Side-chain swaps in an antibody Fv against a Pseudomonas DUF3077 protein

The target was a DUF3077 domain-containing protein from Pseudomonas, possibly just one domain of it. Its site was mostly helical and rich in acidic side chains, with hydrophobic ones among them.

Target: MSDVFSLNGISLPDLIRTNMANHLACLGRVADLPALDLAQERAEGFVEGVQAARALTPATIEALFIAVDVAATMRREELMP

Starting Fv: VH: QVQLQESGPGLVKPSETLSLTCTVSGFSISHYLWHWVRQAPGKGLEWLGVILVGRKPSYNTPFTSRLTISVDTSKNQFSLKLSSVTAADTAVYYCARSFRSAFQHWGQGTLVTVSS VL: EIVLTQSPDFQSVTPKEKVTITCRASQSVSSNLHWYQQKPDQSPKLLIKHATTLESGIPSRFSGSGSGTDFTLTINSLEAEDAATYYCQQRFSSPLTFGQGTKLEIK

Folding the sequences together gives this model.
Amino acid sequence: MSDVFSLNGISLPDLIRTNMANHLACLGRVADLPALDLAQERAEGFVEGVQAARALTPATIEALFIAVDVAATMRREELMP
Amino acid sequence: QVQLQESGPGLVKPSETLSLTCTVSGFSISHYLWHWVRQAPGKGLEWLGVILVGRKPSYNTPFTSRLTISVDTSKNQFSLKLSSVTAADTAVYYCARSFRSAFQHWGQGTLVTVSS
Amino acid sequence: EIVLTQSPDFQSVTPKEKVTITCRASQSVSSNLHWYQQKPDQSPKLLIKHATTLESGIPSRFSGSGSGTDFTLTINSLEAEDAATYYCQQRFSSPLTFGQGTKLEIK
Repeated sequence: MSDVFSLNGISLPDLIRTNMANHLACLGRVADLPALDLAQERAEGFVEGVQAARALTPATIEALFIAVDVAATMRREELMP
Repeated sequence: QVQLQESGPGLVKPSETLSLTCTVSGFSISHYLWHWVRQAPGKGLEWLGVILVGRKPSYNTPFTSRLTISVDTSKNQFSLKLSSVTAADTAVYYCARSFRSAFQHWGQGTLVTVSS
Repeated sequence: EIVLTQSPDFQSVTPKEKVTITCRASQSVSSNLHWYQQKPDQSPKLLIKHATTLESGIPSRFSGSGSGTDFTLTINSLEAEDAATYYCQQRFSSPLTFGQGTKLEIK
């Protein structure tokens, strides 16, 4: 069972939390590296959009990028030897 | 303002264990991906492995049987142990932090020589 | 594992010239390709991330291009301080790998 990095401990507006949770879940279930790369780019694009809207502090935005980076890294290791 | 600093013995005898610590300042190690990379004299960069606090480390294939990477959150440090060293393990050892797959922050590096 | 092959291994260059260094991946790494500069007795320094994005604080004479398998680092109007070894790096696939390096010397 993968233990994907969660959003616990990060204060987020409800809609942003829901979208982030969906992106992180998708990262955890992609079947191959091309799908992982696409899912990661989509998740990062979402965070970049939130960042551009100035909806969150810079520290919180960094935490979201880190959550995506960690989830993608963990899945990458699961998909490879 | 993030700084990484390697520390540990600069000389290790063959067959013994090389042990290094990376001290991180200006930033918490709790959520980032932390790496060890080495460079033999006159040679290129070789990735050793990565750790996230609370997760199992991932190691480069040649090192899976000899390498242990660990974290001490109370000291904001992560460490490397490489067992059964030979002269081939002589290198400058770097700790580094990655973000979105790239290494933005590196320690200054520490030379470890494996010699009798 | 993905092998990154840089070309050339070594180049002697004159200041003010344009320098091009290539990195070829043994299989596609999409845009997950990063460039580092390492001066003698120093740690590597990130120059270009994700193939084309210039890292903050890096002079604009550095640029990157490419995607998939073929990548280029370009130094427009080389300066003496650019004498260094340059590495490409990928993490599209584990294990994380570096190119063998390209050493630039000023002549």

Nothing here was measured: the structures and all effects on binding were computed. H: and L: mark the antibody's heavy and light chains, and residues without a prefix are the target's. Numbering is sequential along each chain.

Step 1. Take L:F92Y, in CDR-L3: predicted affinity stayed about level with the start, which remained the current lead. Both rings lay against L33 and D37, and the backbone kept its hydrogen bond to R76. The added hydroxyl found no partner.

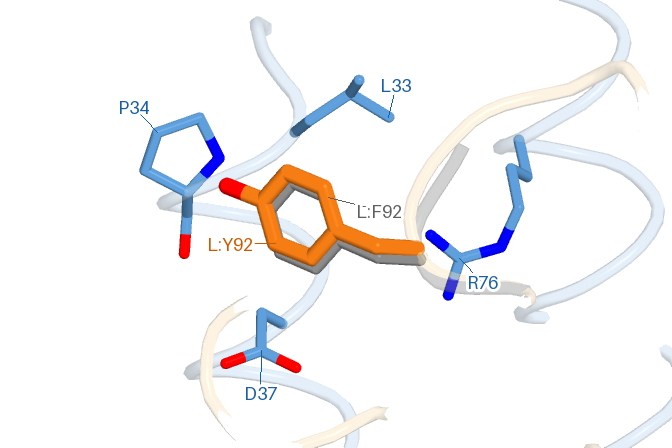
L:F92Y near L33, P34, D37 and R76, with the old side chain gray, the new one orange and target residues blue. Here and below, any dashes link polar atoms that lie close in one sampled model; the discussion ignores those that don't recur across predictions.

Step 2. H:R55N, in CDR-H2, was neutral for predicted affinity and was not kept. Arginine had hydrogen-bonded to the D3 backbone and rested on M74, whereas asparagine only grazed V4 and M74. The arginine's contacts apparently counted for little.

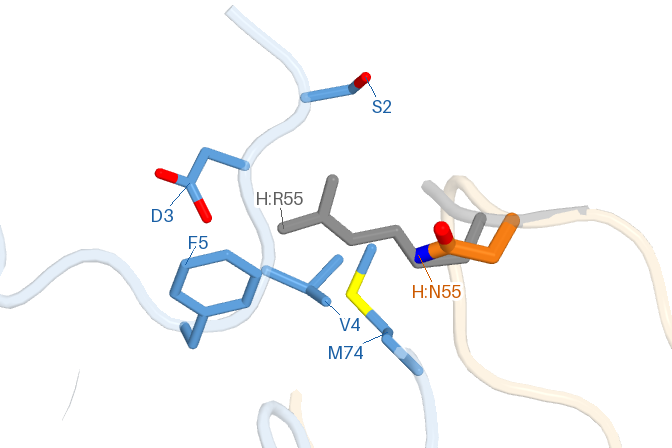
H:R55N with target residues S2 through F5 and M74.

Step 3. For L:R91W + L:S94D, in CDR-L3, predicted binding went sharply down. The L:R91 backbone had hydrogen-bonded to R76, and L:S94 to E77, but the variant could not be placed reliably. Tryptophan may have crowded the interface, or aspartate may have repelled E77.

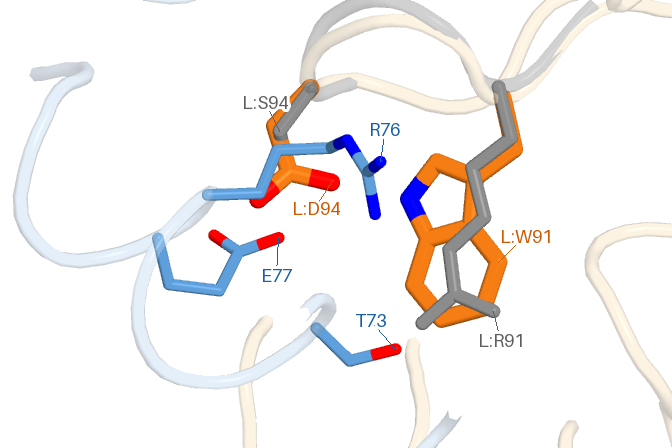
L:R91W + L:S94D laid onto the earlier design's pose, beside T73, R76 and E77.

Step 4. With H:V53N + H:Q104D, in CDR-H2 and CDR-H3, modelled binding came out stronger, and this became the current lead. Neither position touched the target consistently before or after, so the contacts did not explain the gain or show which swap mattered.

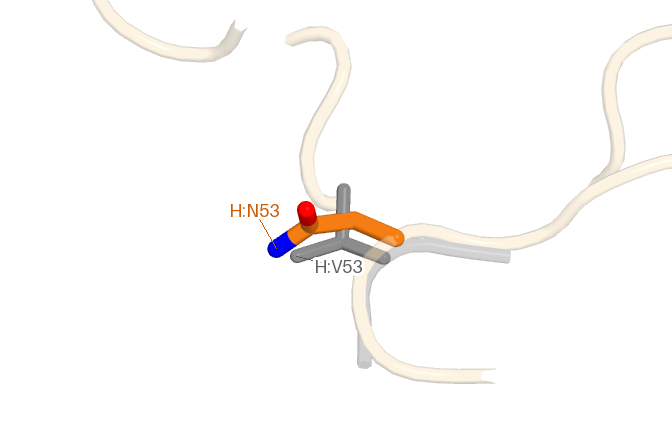
H:V53N, with no target residue close enough to draw.

Step 5. The H:F99E variant looked like a far worse binder than the current lead in the prediction. This CDR-H3 phenylalanine had covered F65 and I66, and with glutamate no dependable pose emerged. A negative charge probably suited neither that hydrophobic patch nor the flanking E62 and D69.

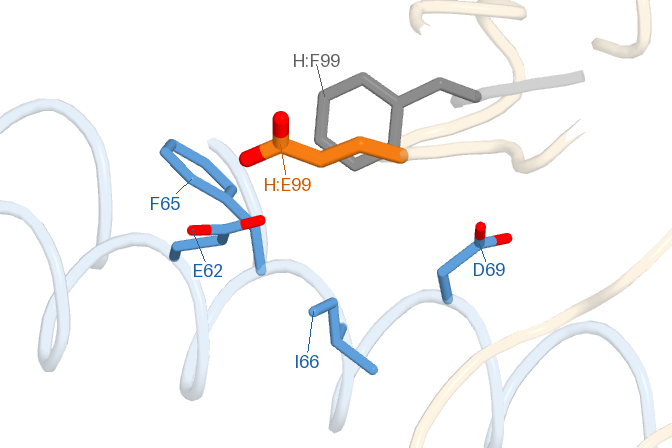
H:F99E with E62, F65, I66 and D69.

Step 6. L:F92K greatly lowered predicted affinity relative to the current lead. Phenylalanine had touched L33, P34 and D37; lysine kept only D37 and formed a salt bridge with E41. The pose shifted, and L:S30 lost D37, L:R91 lost R76 and L:S94 lost M80. The new charge pair seemingly could not repay that disruption.

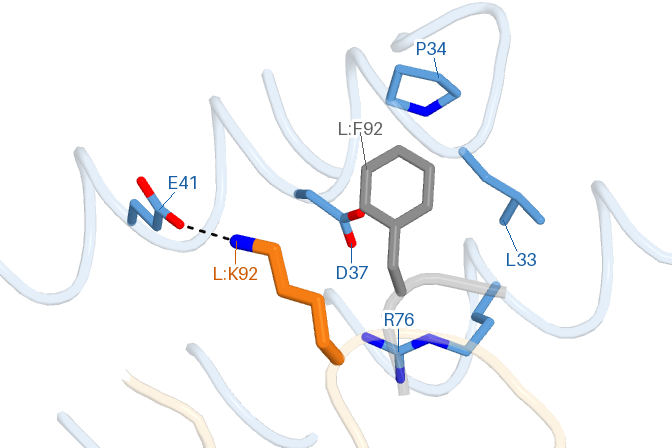
L:F92K with L33, P34, D37, E41 and R76.

Step 7. L:R91S enhanced predicted affinity and joined the current lead. Serine kept the backbone hydrogen bond to R76 while removing a positive charge from beside it, which plausibly relieved repulsion. Elsewhere, L:N32 gained a hydrogen bond to D37 and H:S58 lost its bond to E77.

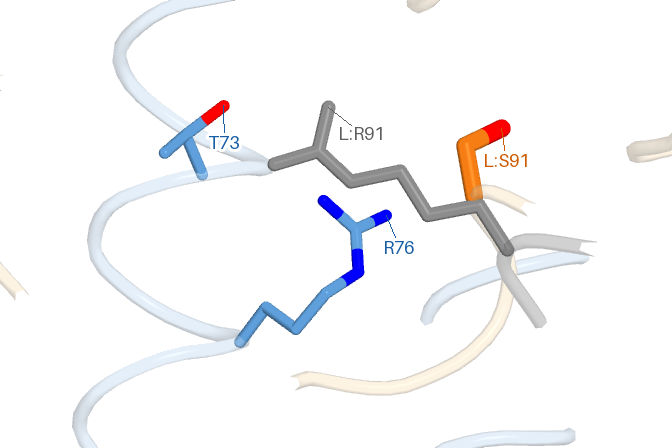
L:R91S beside T73 and R76.

Step 8. For H:Y32M + L:S30R, in CDR-H1 and CDR-L1, computed binding fell steeply. Tyrosine had hydrogen-bonded to E62 and leaned on E62 and I66, while serine had hydrogen-bonded to D37. The variant had no trustworthy pose. Losing either hydroxyl, or fitting in the long arginine, could have been responsible.

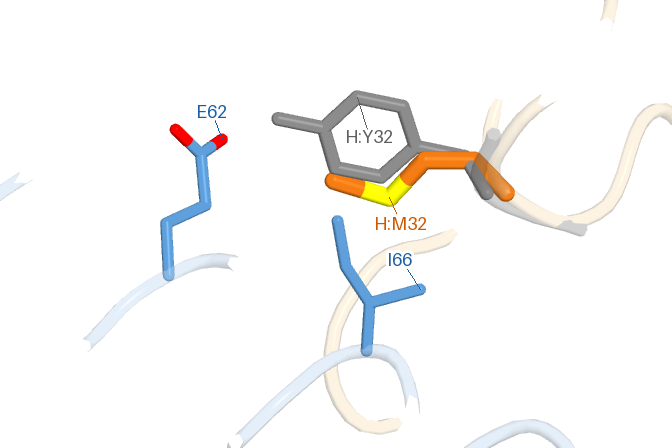
H:Y32M beside E62 and I66.

Step 9. With H:R100Y + L:N32Y, in CDR-H3 and CDR-L1, predicted binding came out far weaker. H:R100 had made salt bridges with E44 and E48, lain along F65 and bonded to D69 through its backbone. L:N32 had hydrogen-bonded to D37. The new complex was too uncertain to read. Lost charge pairing was a likely cost, though neither swap was tried alone.

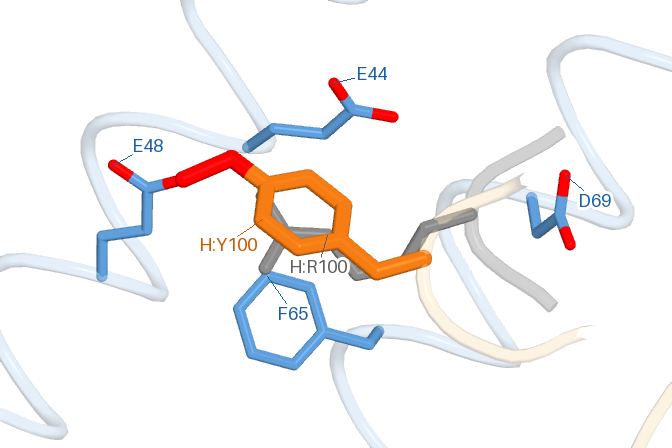
H:R100Y with E44, E48, F65 and D69.

Step 10. The H:L33I variant, in CDR-H1, was predicted to be a better binder and became the current lead. Leucine had contacted D69 and T73, and isoleucine reached V70 as well, suggesting that branching nearer the backbone fitted this helix better. H:V50 also settled against E77 and H:S58 regained its hydrogen bond there, while H:Y32 lost its packing against E62.

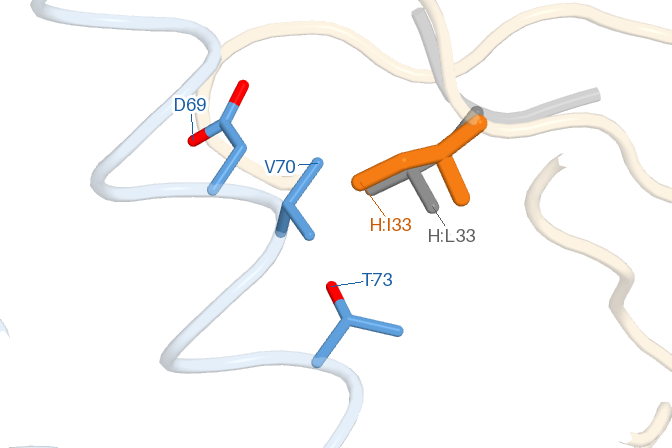
H:L33I with D69, V70 and T73.

Step 11. Consider L:F92Y again, now on the updated lead: predicted affinity was essentially unmoved, so phenylalanine stayed. Tyrosine held on to L33, D37 and the backbone bond to R76, giving up P34 at no evident cost.

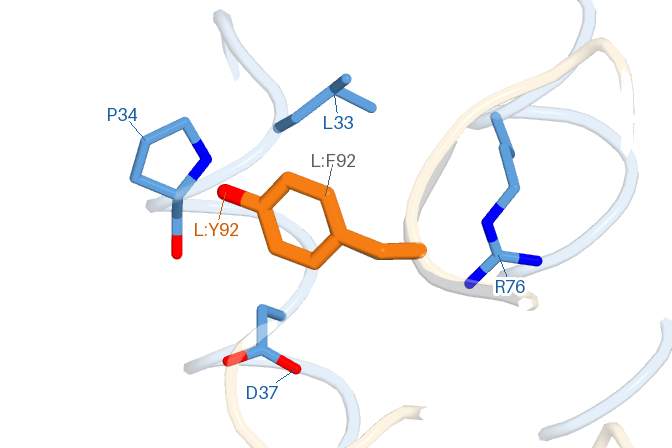
L:F92Y with L33, P34, D37 and R76.

Step 12. L:F92R + L:S94M reduced computed affinity. Arginine kept L33 and R76, lost P34 and added a salt bridge to D37. Methionine lay against E77 and M80 without serine's hydrogen bond to E77. L:S30 also lost its bond to D37, and H:V50 its contact with E77. The arginine was a suspect, given step 6, but the pair could not be separated.

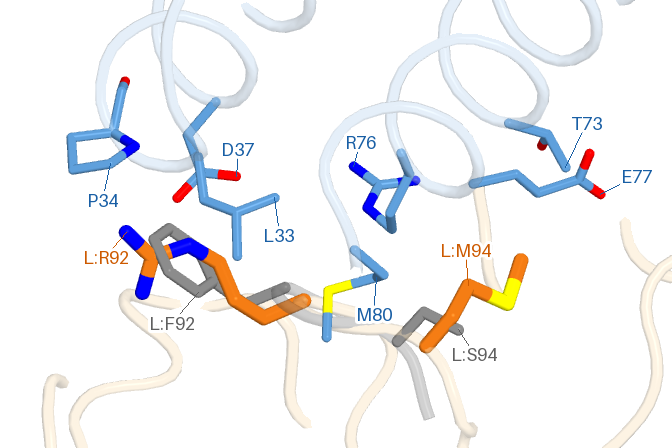
L:F92R + L:S94M among L33, P34, D37, R76, E77 and M80.

Step 13. H:V50Y + H:F99N sent predicted binding far downward. In CDR-H2, tyrosine added a T73 contact and an E77 hydrogen bond to the E77 packing that valine had offered. Asparagine, however, merely brushed D69, where phenylalanine had covered E62, F65 and I66. Loss of that ring would fit step 5, although the tyrosine may also have hurt.

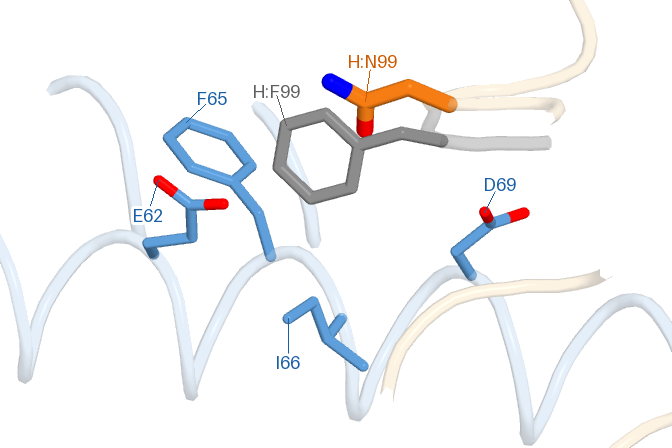
H:F99N with E62, F65, I66 and D69.

Step 14. With L:S94F, modelled binding came out about equal to the current lead, and serine stayed. The ring gave up the E77 hydrogen bond but spread over T73, R76, E77 and M80. H:L52 picked up T73 while H:V50 lost E77. Broader packing may have offset the losses.

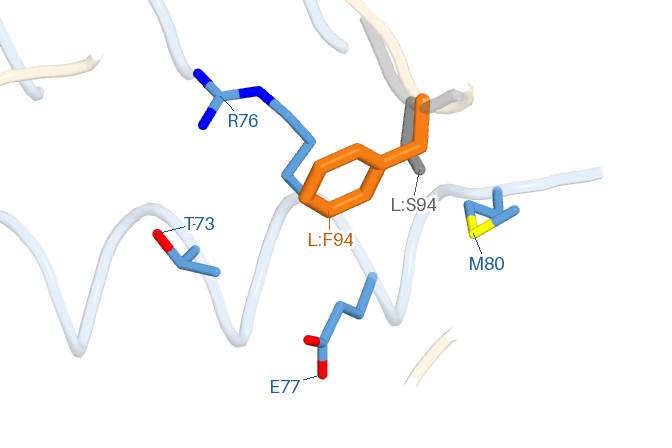
L:S94F with T73, R76, E77 and M80.

Step 15. The L:F92L variant looked neither better nor worse in predicted binding and was not carried forward. Leucine retained D37 and the backbone bond to R76 but no longer reached L33 or P34, so an aromatic ring seemed optional here.

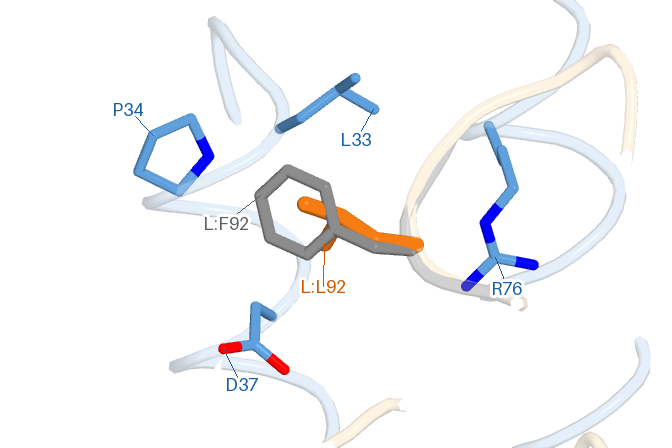
L:F92L with L33, P34, D37 and R76.

Step 16. L:F92Q lowered predicted affinity far below that of the current lead. Glutamine kept the backbone bond to R76 but traded the ring's packing for a hydrogen bond to D37. L:S30 lost D37, and H:V50 and H:S58 lost E77, although H:L52 gained T73 and H:R55 formed a salt bridge with E78. Since the similarly sized leucine was tolerated, polarity was the likely problem.

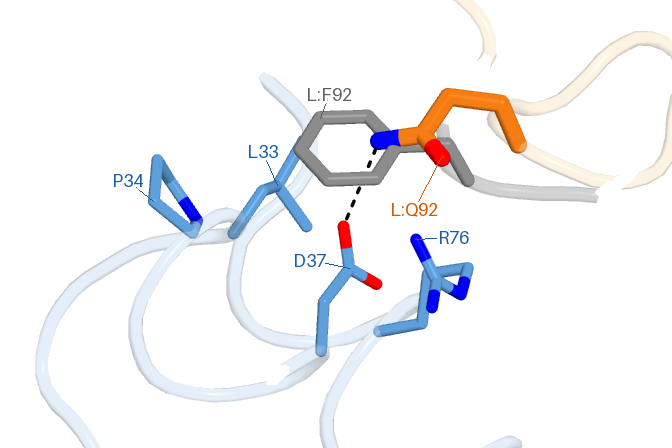
L:F92Q with L33, P34, D37 and R76.

The best design overall was the lead from step 10, carrying H:L33I + H:V53N + H:Q104D + L:R91S. It was predicted to bind far better than the start, with a confidently modelled interface.

Final Fv: VH: QVQLQESGPGLVKPSETLSLTCTVSGFSISHYIWHWVRQAPGKGLEWLGVILNGRKPSYNTPFTSRLTISVDTSKNQFSLKLSSVTAADTAVYYCARSFRSAFDHWGQGTLVTVSS VL: EIVLTQSPDFQSVTPKEKVTITCRASQSVSSNLHWYQQKPDQSPKLLIKHATTLESGIPSRFSGSGSGTDFTLTINSLEAEDAATYYCQQSFSSPLTFGQGTKLEIK

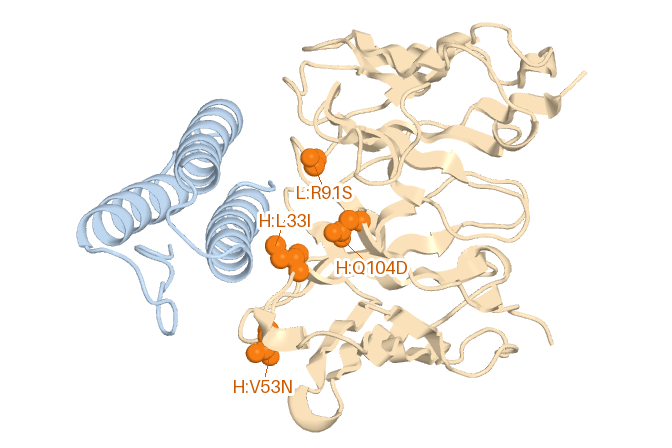
The whole final complex, target pale blue and binder pale orange, with side chains that differ from the start as orange spheres.

On the heavy chain, the predictions favored phenylalanine at H:99 over F65 and I66, and isoleucine at H:33 against D69, V70 and T73. They also supported keeping H:R100 paired with E44 and E48, and H:Y32 bonded to E62, though both were changed only in double swaps. H:N53 and H:D104 were favored as a pair, without steady target contact.

On the light chain, they favored a small, neutral serine at L:91 beside R76, and phenylalanine, tyrosine or leucine at L:92. The compact hydrogen-bonding residues L:S30 and L:N32 appeared to suit D37, again on evidence from double swaps, while L:94 accepted serine or phenylalanine.

The predictions argued against arginine at L:91 and against charged or strongly polar side chains at H:99 or L:92. Acidic as this site was, a new salt bridge or hydrogen bond at L:92 was no substitute for hydrophobic bulk in the modelled binding.